Engineer: A tyrosine on a short helix stands out at this site, beside a group of hydrophobic side chains. The target is a TF-B3 domain-containing protein from Malpighiales, and the binder is a nanobody.

Target sequence: MEQIQLFTKQLSRTDVLYALSVPSNALQYFIIPEGAHSVEFEAVDLTGFTWRFRLSTRSTGRYPKPVILQSSWHRFVEQKGLIPNDRVMFFLDHDEENGIRCRVRAQRKIMRLFGYDFWVDVQDLHFYDV

Starting nanobody: EVQLVESGGGVVQPGGSLRLSCAASGFTLSRYIMYWYRQAAGIERELIARITPNGSTYYVDSVKGRFTISRDNSENTMYLQMNSLRAEDTGLYYCAKGPLLGASSGNPFIWGQGTLVTVSS

Folding the sequences together gives this model.
Amino acid sequence: MEQIQLFTKQLSRTDVLYALSVPSNALQYFIIPEGAHSVEFEAVDLTGFTWRFRLSTRSTGRYPKPVILQSSWHRFVEQKGLIPNDRVMFFLDHDEENGIRCRVRAQRKIMRLFGYDFWVDVQDLHFYDV
Amino acid sequence: EVQLVESGGGVVQPGGSLRLSCAASGFTLSRYIMYWYRQAAGIERELIARITPNGSTYYVDSVKGRFTISRDNSENTMYLQMNSLRAEDTGLYYCAKGPLLGASSGNPFIWGQGTLVTVSS
Repeated sequence: MEQIQLFTKQLSRTDVLYALSVPSNALQYFIIPEGAHSVEFEAVDLTGFTWRFRLSTRSTGRYPKPVILQSSWHRFVEQKGLIPNDRVMFFLDHDEENGIRCRVRAQRKIMRLFGYDFWVDVQDLHFYDV
Repeated sequence: EVQLVESGGGVVQPGGSLRLSCAASGFTLSRYIMYWYRQAAGIERELIARITPNGSTYYVDSVKGRFTISRDNSENTMYLQMNSLRAEDTGLYYCAKGPLLGASSGNPFIWGQGTLVTVSS
């Protein structure tokens, strides 16, 4: 099964608090309907949960590049407890039967030693049923 | 309405060259991830090369340096230049169109019928 990296981004404070800025070369993997400025897509995380995101190409003074809109992105940030300097990775899996599937993965740097960074997958925040 | 037609296969001696073509109709080839796969007898199809809309390429290690994927957008056609052919390159070669994100969900790959390459001494 072939994987294609859409992008990997180490999150800025703005990325955590607002919309996620997306590298413009990632647009090559999306179809945006003629006359539209955004498109919804799904991404599946390591737990198998399906997230819905909205990618917007409309440029603003704050976001001169494409963004994943805050309203859809913020739910992911909250559920994973993401903080500045965490990294997020979006990539594609291909399957002859199911076509293309987008995956999302988030990691946290736990240590830096002599120029090496050590990353772990970010765990979902536990929902406590007390 | 979406179709892919491969051509250019044939019989060639080891060390020879062939150029395969994949003519696309019903869509703009350069807007999609396009693939070459091959299938030897008794084996599942294997990905050998792909090209993205921005022109980035990938090759499996066994063909890297020998095969070159390219396209001609004015002809809506993708190519596979195969050099230094070996007996193990024998098989049925398919081109394929991958879907993009934001399209109708569940779209599978679209495949051509394949073109046969035989490398024999």

How do they meet?

Analyst: Every structure and binding change here is a computational prediction rather than an observation. Numbering runs sequentially along each chain, making that tyrosine Y29. In the binder's CDR3, L101 forms backbone-to-backbone hydrogen bonds with target Y29 and I31, while its side chain nestles against F30, F41, L92 and C102. CDR2 meets target E2 and Q28, and CDR1 reaches target I4, Y29, I31 and H94. This design is our reference until a mutant beats it.

Engineer: What happens with I33->Y in CDR1, plus G102->E and A103->F in CDR3?

Analyst: Predicted binding is far weaker. Binder I33 originally rests on target I4 and Y29, G102 grazes target I31, V39 and E40, and A103 has no lasting contact. The mutant cannot be placed reliably. Every substitution adds bulk, so crowding is plausible, but none can be singled out.

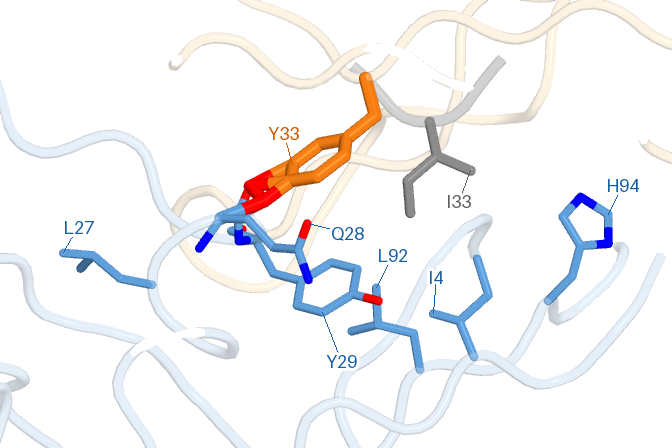
I33->Y near target I4 and Y29, with the old side chain gray, the new one orange and target residues blue. Each close-up shows one of several predicted models, with close polar atoms joined by dashes; only those that persist from model to model count as bonds in the text.

Engineer: And I33->L with P99->N in CDR3?

Analyst: This mutant outperforms in silico and becomes the reference. Binder L33 keeps target I4 and Y29 and also reaches I100. N99 retains proline's packing against target G99 and I100, and adds a hydrogen bond to the I100 backbone, something proline's side chain cannot offer. Either substitution could account for the gain.

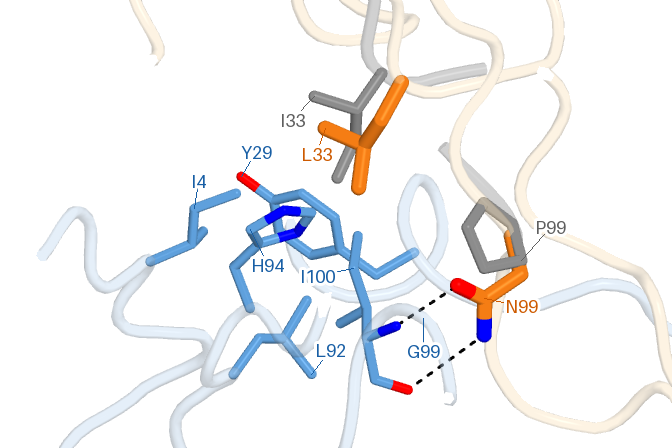
I33->L and P99->N with target I4, Y29, G99 and I100.

Engineer: What about L33->F with N54->Y in CDR2?

Analyst: It is a much poorer predicted binder, with no dependable pose. In the reference, binder N54 lies against target Q28 and shares a backbone hydrogen bond with it. A ring might fit badly there or in leucine's hydrophobic niche at 33.

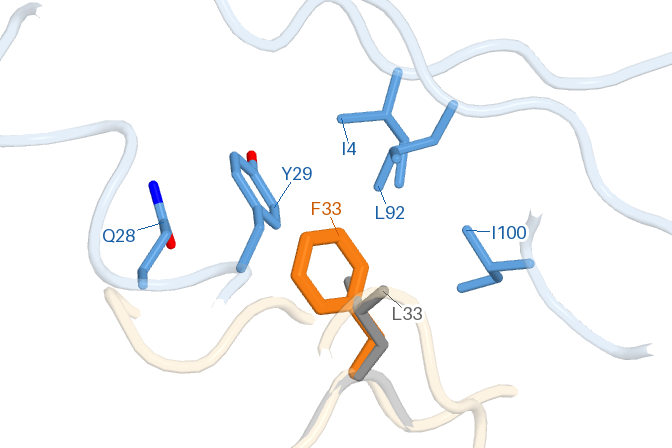
L33->F laid onto the earlier design's pose, with target I4, Y29 and I100.

Engineer: How does F109->E in CDR3 fare alone?

Analyst: The predicted effect is negative. Phenylalanine's packing against target H94 and G99 gives way to a hydrogen bond with H94, and binder N99 loses both its bond and its packing with target I100. In this setting, the new polar contact apparently fails to repay those losses.

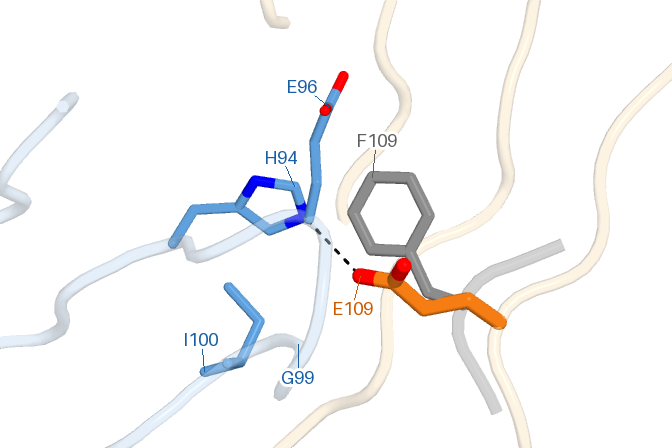
F109->E beside target H94, G99 and I100.

Engineer: Suppose R50->F in CDR2 comes with N99->L and G102->H.

Analyst: That is far inferior by the score, and its placement is uncertain. Phenylalanine cannot reproduce binder R50's salt bridge to target E2, leucine lacks N99's hydrogen-bonding amide, and histidine needs more room than glycine. Any of these could contribute.

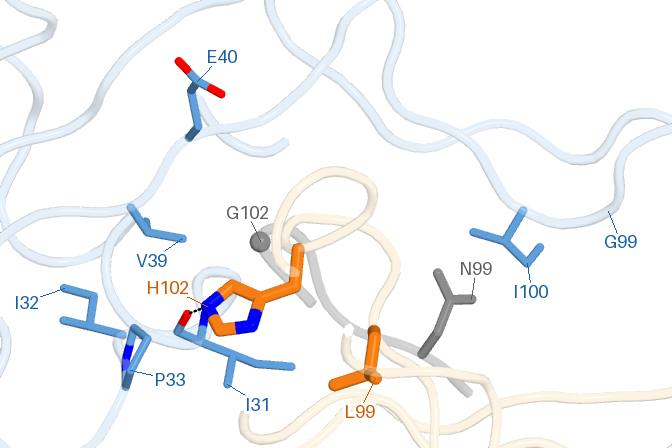
G102->H and N99->L with target I31, V39, E40, G99 and I100.

Engineer: What does Y32->H in CDR1 do alongside the reversal N99->P?

Analyst: The pair underperforms in silico. Binder Y32 leans on target I31, whereas the smaller, more polar histidine finds no stable partner. P99 still touches target I100 but gives up the hydrogen bond and the G99 contact. Their separate costs are unknown.

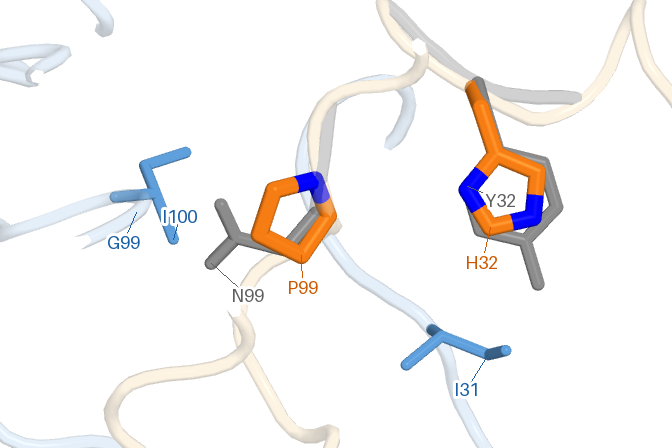
N99->P and Y32->H with target I31, G99 and I100.

Engineer: And Y35->G in CDR1 with N99->F?

Analyst: Predicted binding is much weaker, and no credible pose emerges. Binder Y35 only brushes target E2 and I100, though its ring may support the nanobody's own structure. Phenylalanine at 99 cannot supply asparagine's side-chain hydrogen bonding. Both explanations are tentative.

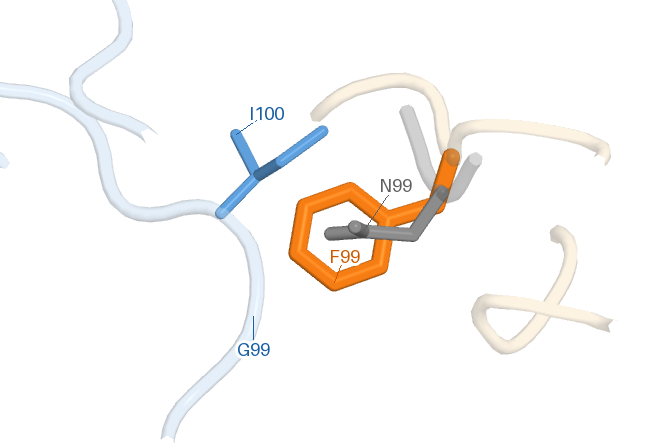
N99->F beside target G99 and I100.

Engineer: What follows from L33->I, L101->P and, in CDR2, Y58->S?

Analyst: The predicted effect is strongly negative, leaving the complex unresolved. Isoleucine at 33 is tolerated in the starting design, and binder Y58 hardly reaches target E2. Suspicion therefore falls on P101, which lacks the backbone NH for pairing with the target, although this mutant does not isolate it.

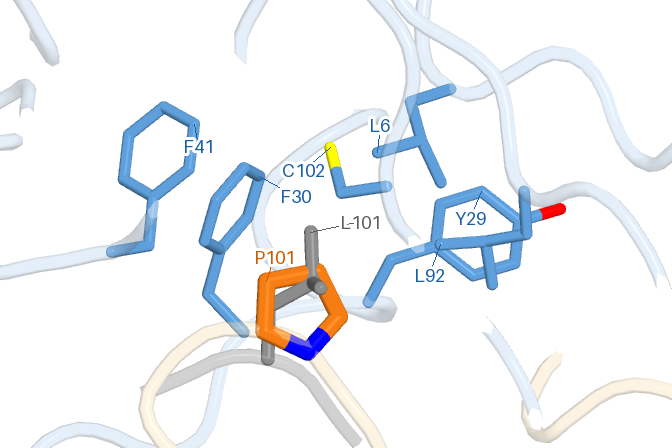
L101->P among target Y29, F30, F41, L92 and C102.

Engineer: What if N99->P is paired with its neighbour, L100->G?

Analyst: Predicted binding is essentially unchanged, so the reference stays. Binder L100 covers target Y29, F30 and I31, while glycine merely skims Y29 and I31. P99 again loses the bond to target I100. The contacts do not explain why this costs so little, and they caution against calling N99 essential.

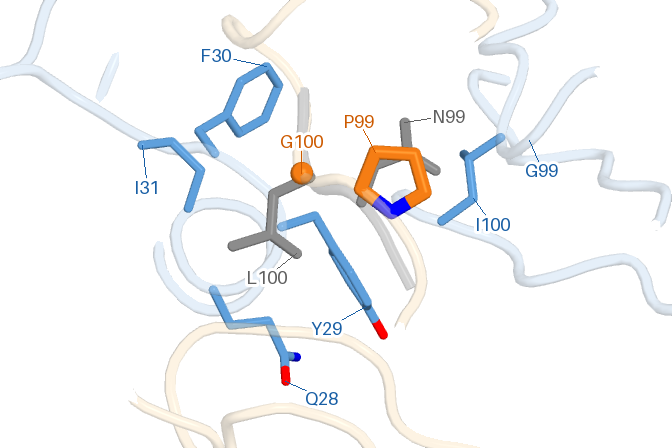
L100->G and N99->P with target Y29, F30, I31 and I100.

Engineer: How about Y32->H with P53->T and Y58->G in CDR2?

Analyst: It underperforms badly in silico. In the reference, binder Y32 sits against target I31, P53 against Q28, and Y58 just within reach of E2. No trustworthy pose shows the new contacts, but removing proline and adding glycine could loosen CDR2.

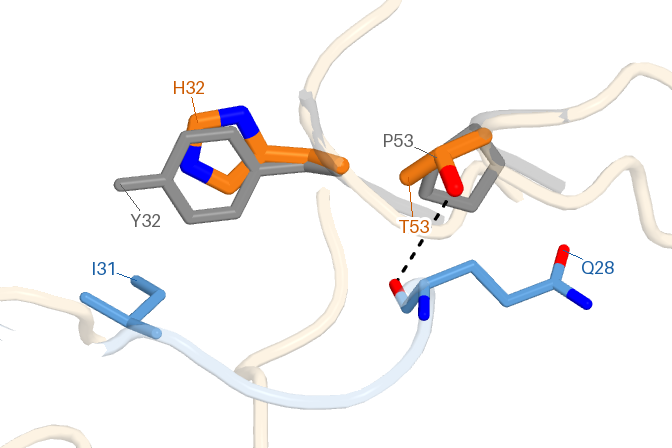
P53->T and Y32->H beside target Q28 and I31.

Engineer: And L33->Y, L101->W and G102->S together?

Analyst: That mutant is greatly inferior by the score and has no convincing placement. Both binder leucines already fit against hydrophobic target side chains, where large rings may be too much. Every mutant with an aromatic at 33 fares poorly, but each carries other substitutions.

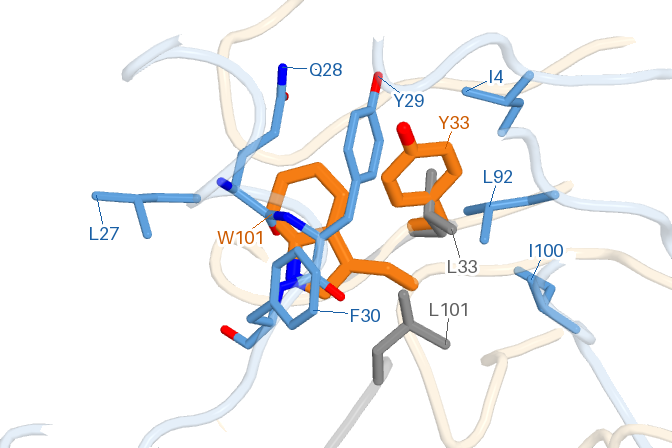
L101->W and L33->Y laid onto the earlier design's pose, with target I4, Y29, F30 and L92.

Engineer: What does P53->L do by itself?

Analyst: It gives a far poorer predicted binder. Leucine keeps target Q28 and adds Y29, while binder Y37 and N107 gain contacts with target E96 and I31, respectively. However, binder T52 loses its hydrogen bond to target Q28. Proline may hold the loop in a shape that matters more than extra packing.

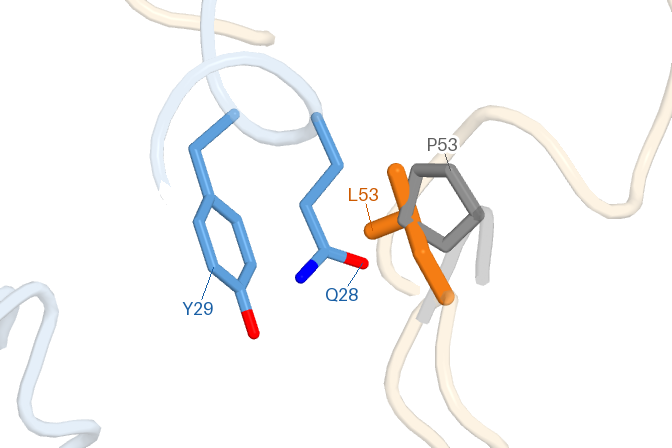
P53->L beside target Q28 and Y29.

Engineer: And T52->F, next door?

Analyst: Predicted binding is again far weaker, with no reliable pose. The substitution removes the hydroxyl suited to bonding with target Q28 and inserts a large ring. Lost bonding, crowding or both may be responsible.

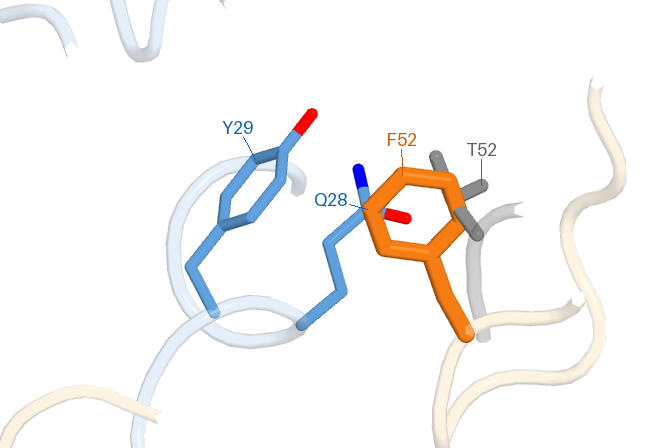
T52->F beside target Q28 and Y29.

Engineer: What comes of P53->Q, Y58->F and L101->D?

Analyst: The predicted effect is sharply negative, and the binding arrangement is undetermined. Aspartate would put a charge where binder L101 meets target F30, F41 and L92, which is usually costly. Losing proline at 53 is a competing explanation.

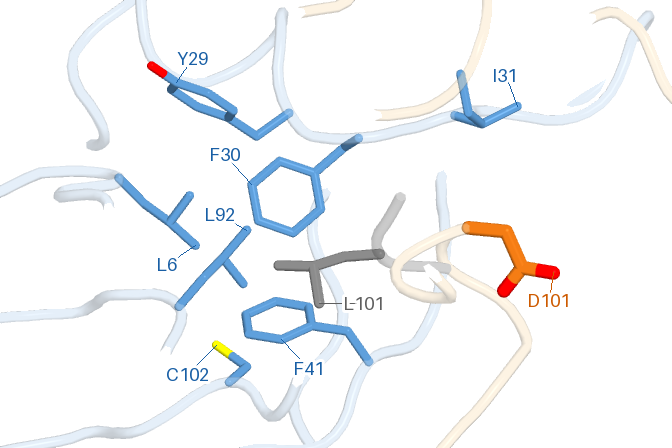
L101->D among target F30, F41, L92 and C102.

Engineer: What about G102->H on its own?

Analyst: It is far inferior by the score and cannot be positioned with confidence. Binder G102 only grazes target I31, V39, E40 and F41, so its value probably lies in its small size or backbone freedom beside L101. Light contact need not mean spare room.

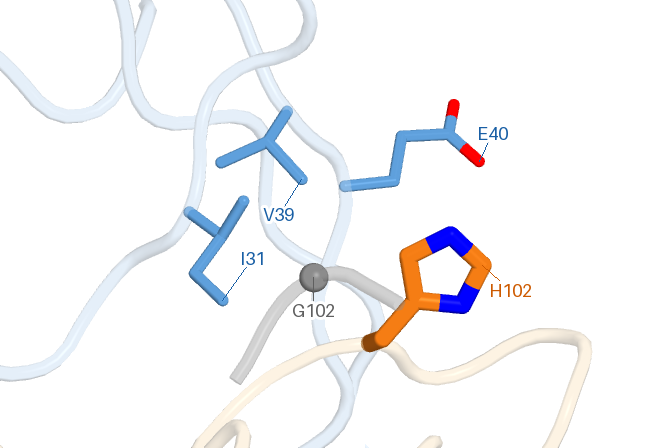
G102->H near target I31, V39 and E40.

Engineer: And Y58->N alone?

Analyst: Predicted binding is stronger, making this the reference. Where tyrosine scarcely meets target E2, asparagine bonds to its backbone and rests on M1. Binder R50 trades its E2 salt bridge for a bond to that backbone and gains M1, while binder L47 shifts from E2 to M1. The shorter amide seems to let the target's N-terminus settle in.

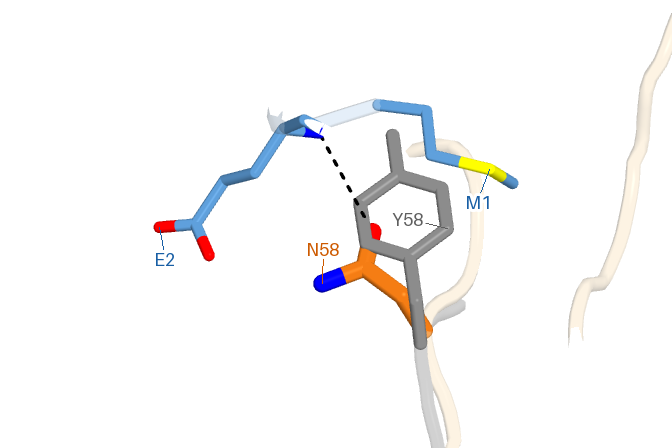
Y58->N beside target M1 and E2.

Engineer: How do G106->N, P108->K and F109->E behave together in CDR3?

Analyst: The mutant is superior by the score and becomes the reference. Binder N106 loses glycine's faint contact with target N98, and K108 brushes only E97, where proline also brushes E96. E109 hydrogen-bonds to and lies against target H94, giving up phenylalanine's contacts with E96, G99 and I100. Elsewhere, binder R45 gains a salt bridge to target E96, and binder Y35 and N58 gain packing with target H94 and E2, respectively. Since F109->E alone underperforms in the earlier background, its neighbours or N58 may change how it fits, but no single substitution earns the credit.

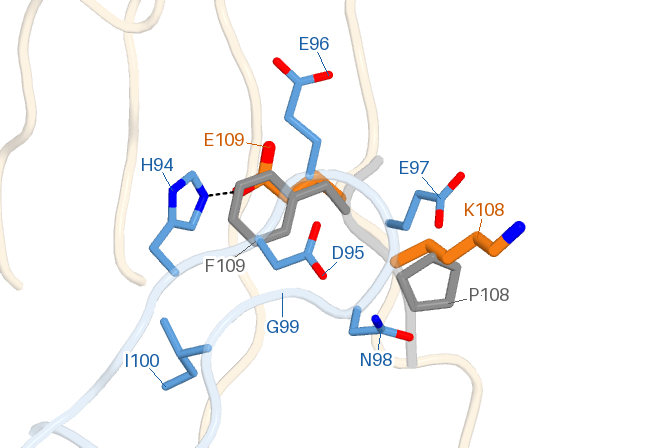
F109->E and P108->K with target H94, E96, E97 and G99.

Engineer: Which design is best overall?

Analyst: This reference, carrying I33->L, Y58->N, P99->N, G106->N, P108->K and F109->E. It is a far better predicted binder than the start, with a confidently modelled interface.

Final sequence: EVQLVESGGGVVQPGGSLRLSCAASGFTLSRYLMYWYRQAAGIERELIARITPNGSTNYVDSVKGRFTISRDNSENTMYLQMNSLRAEDTGLYYCAKGNLLGASSNNKEIWGQGTLVTVSS

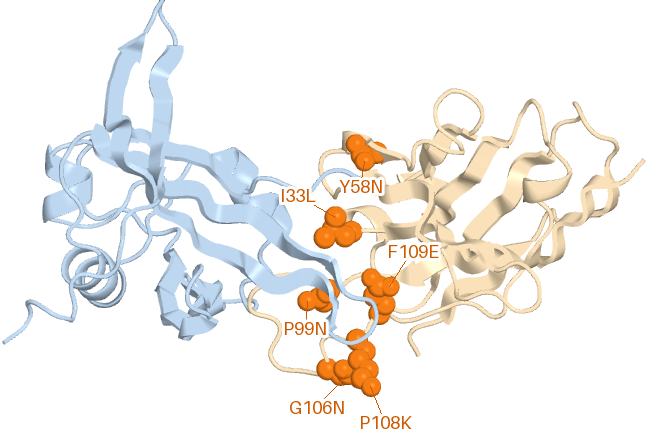
The final complex, with the target pale blue, the binder pale orange and side chains differing from the start as orange spheres.

Engineer: So what does this target want from a binder?

Analyst: The predictions favor a hydrophobic centre of moderate bulk. Binder L101 pairs with the backbone of target Y29 and I31, with G102 beside it, while L33 meets target I4, Y29 and I100, and Y32 covers target I31. Around that centre they favor well-placed polar groups: binder T52, next to P53, for target Q28, and R50 and N58 for the target's E2 backbone. Binder E109 suits target H94 in the final combination, where framework R45 pairs with target E96. Binder N99 bonds to target I100, although it and L100 can be replaced together at little predicted cost.

The clearest things to avoid are phenylalanine at binder position 52, leucine at 53 and histidine at 102. Aromatics at 33, and proline, aspartate or tryptophan at 101, also look unfavorable, though that evidence comes only from combined substitutions.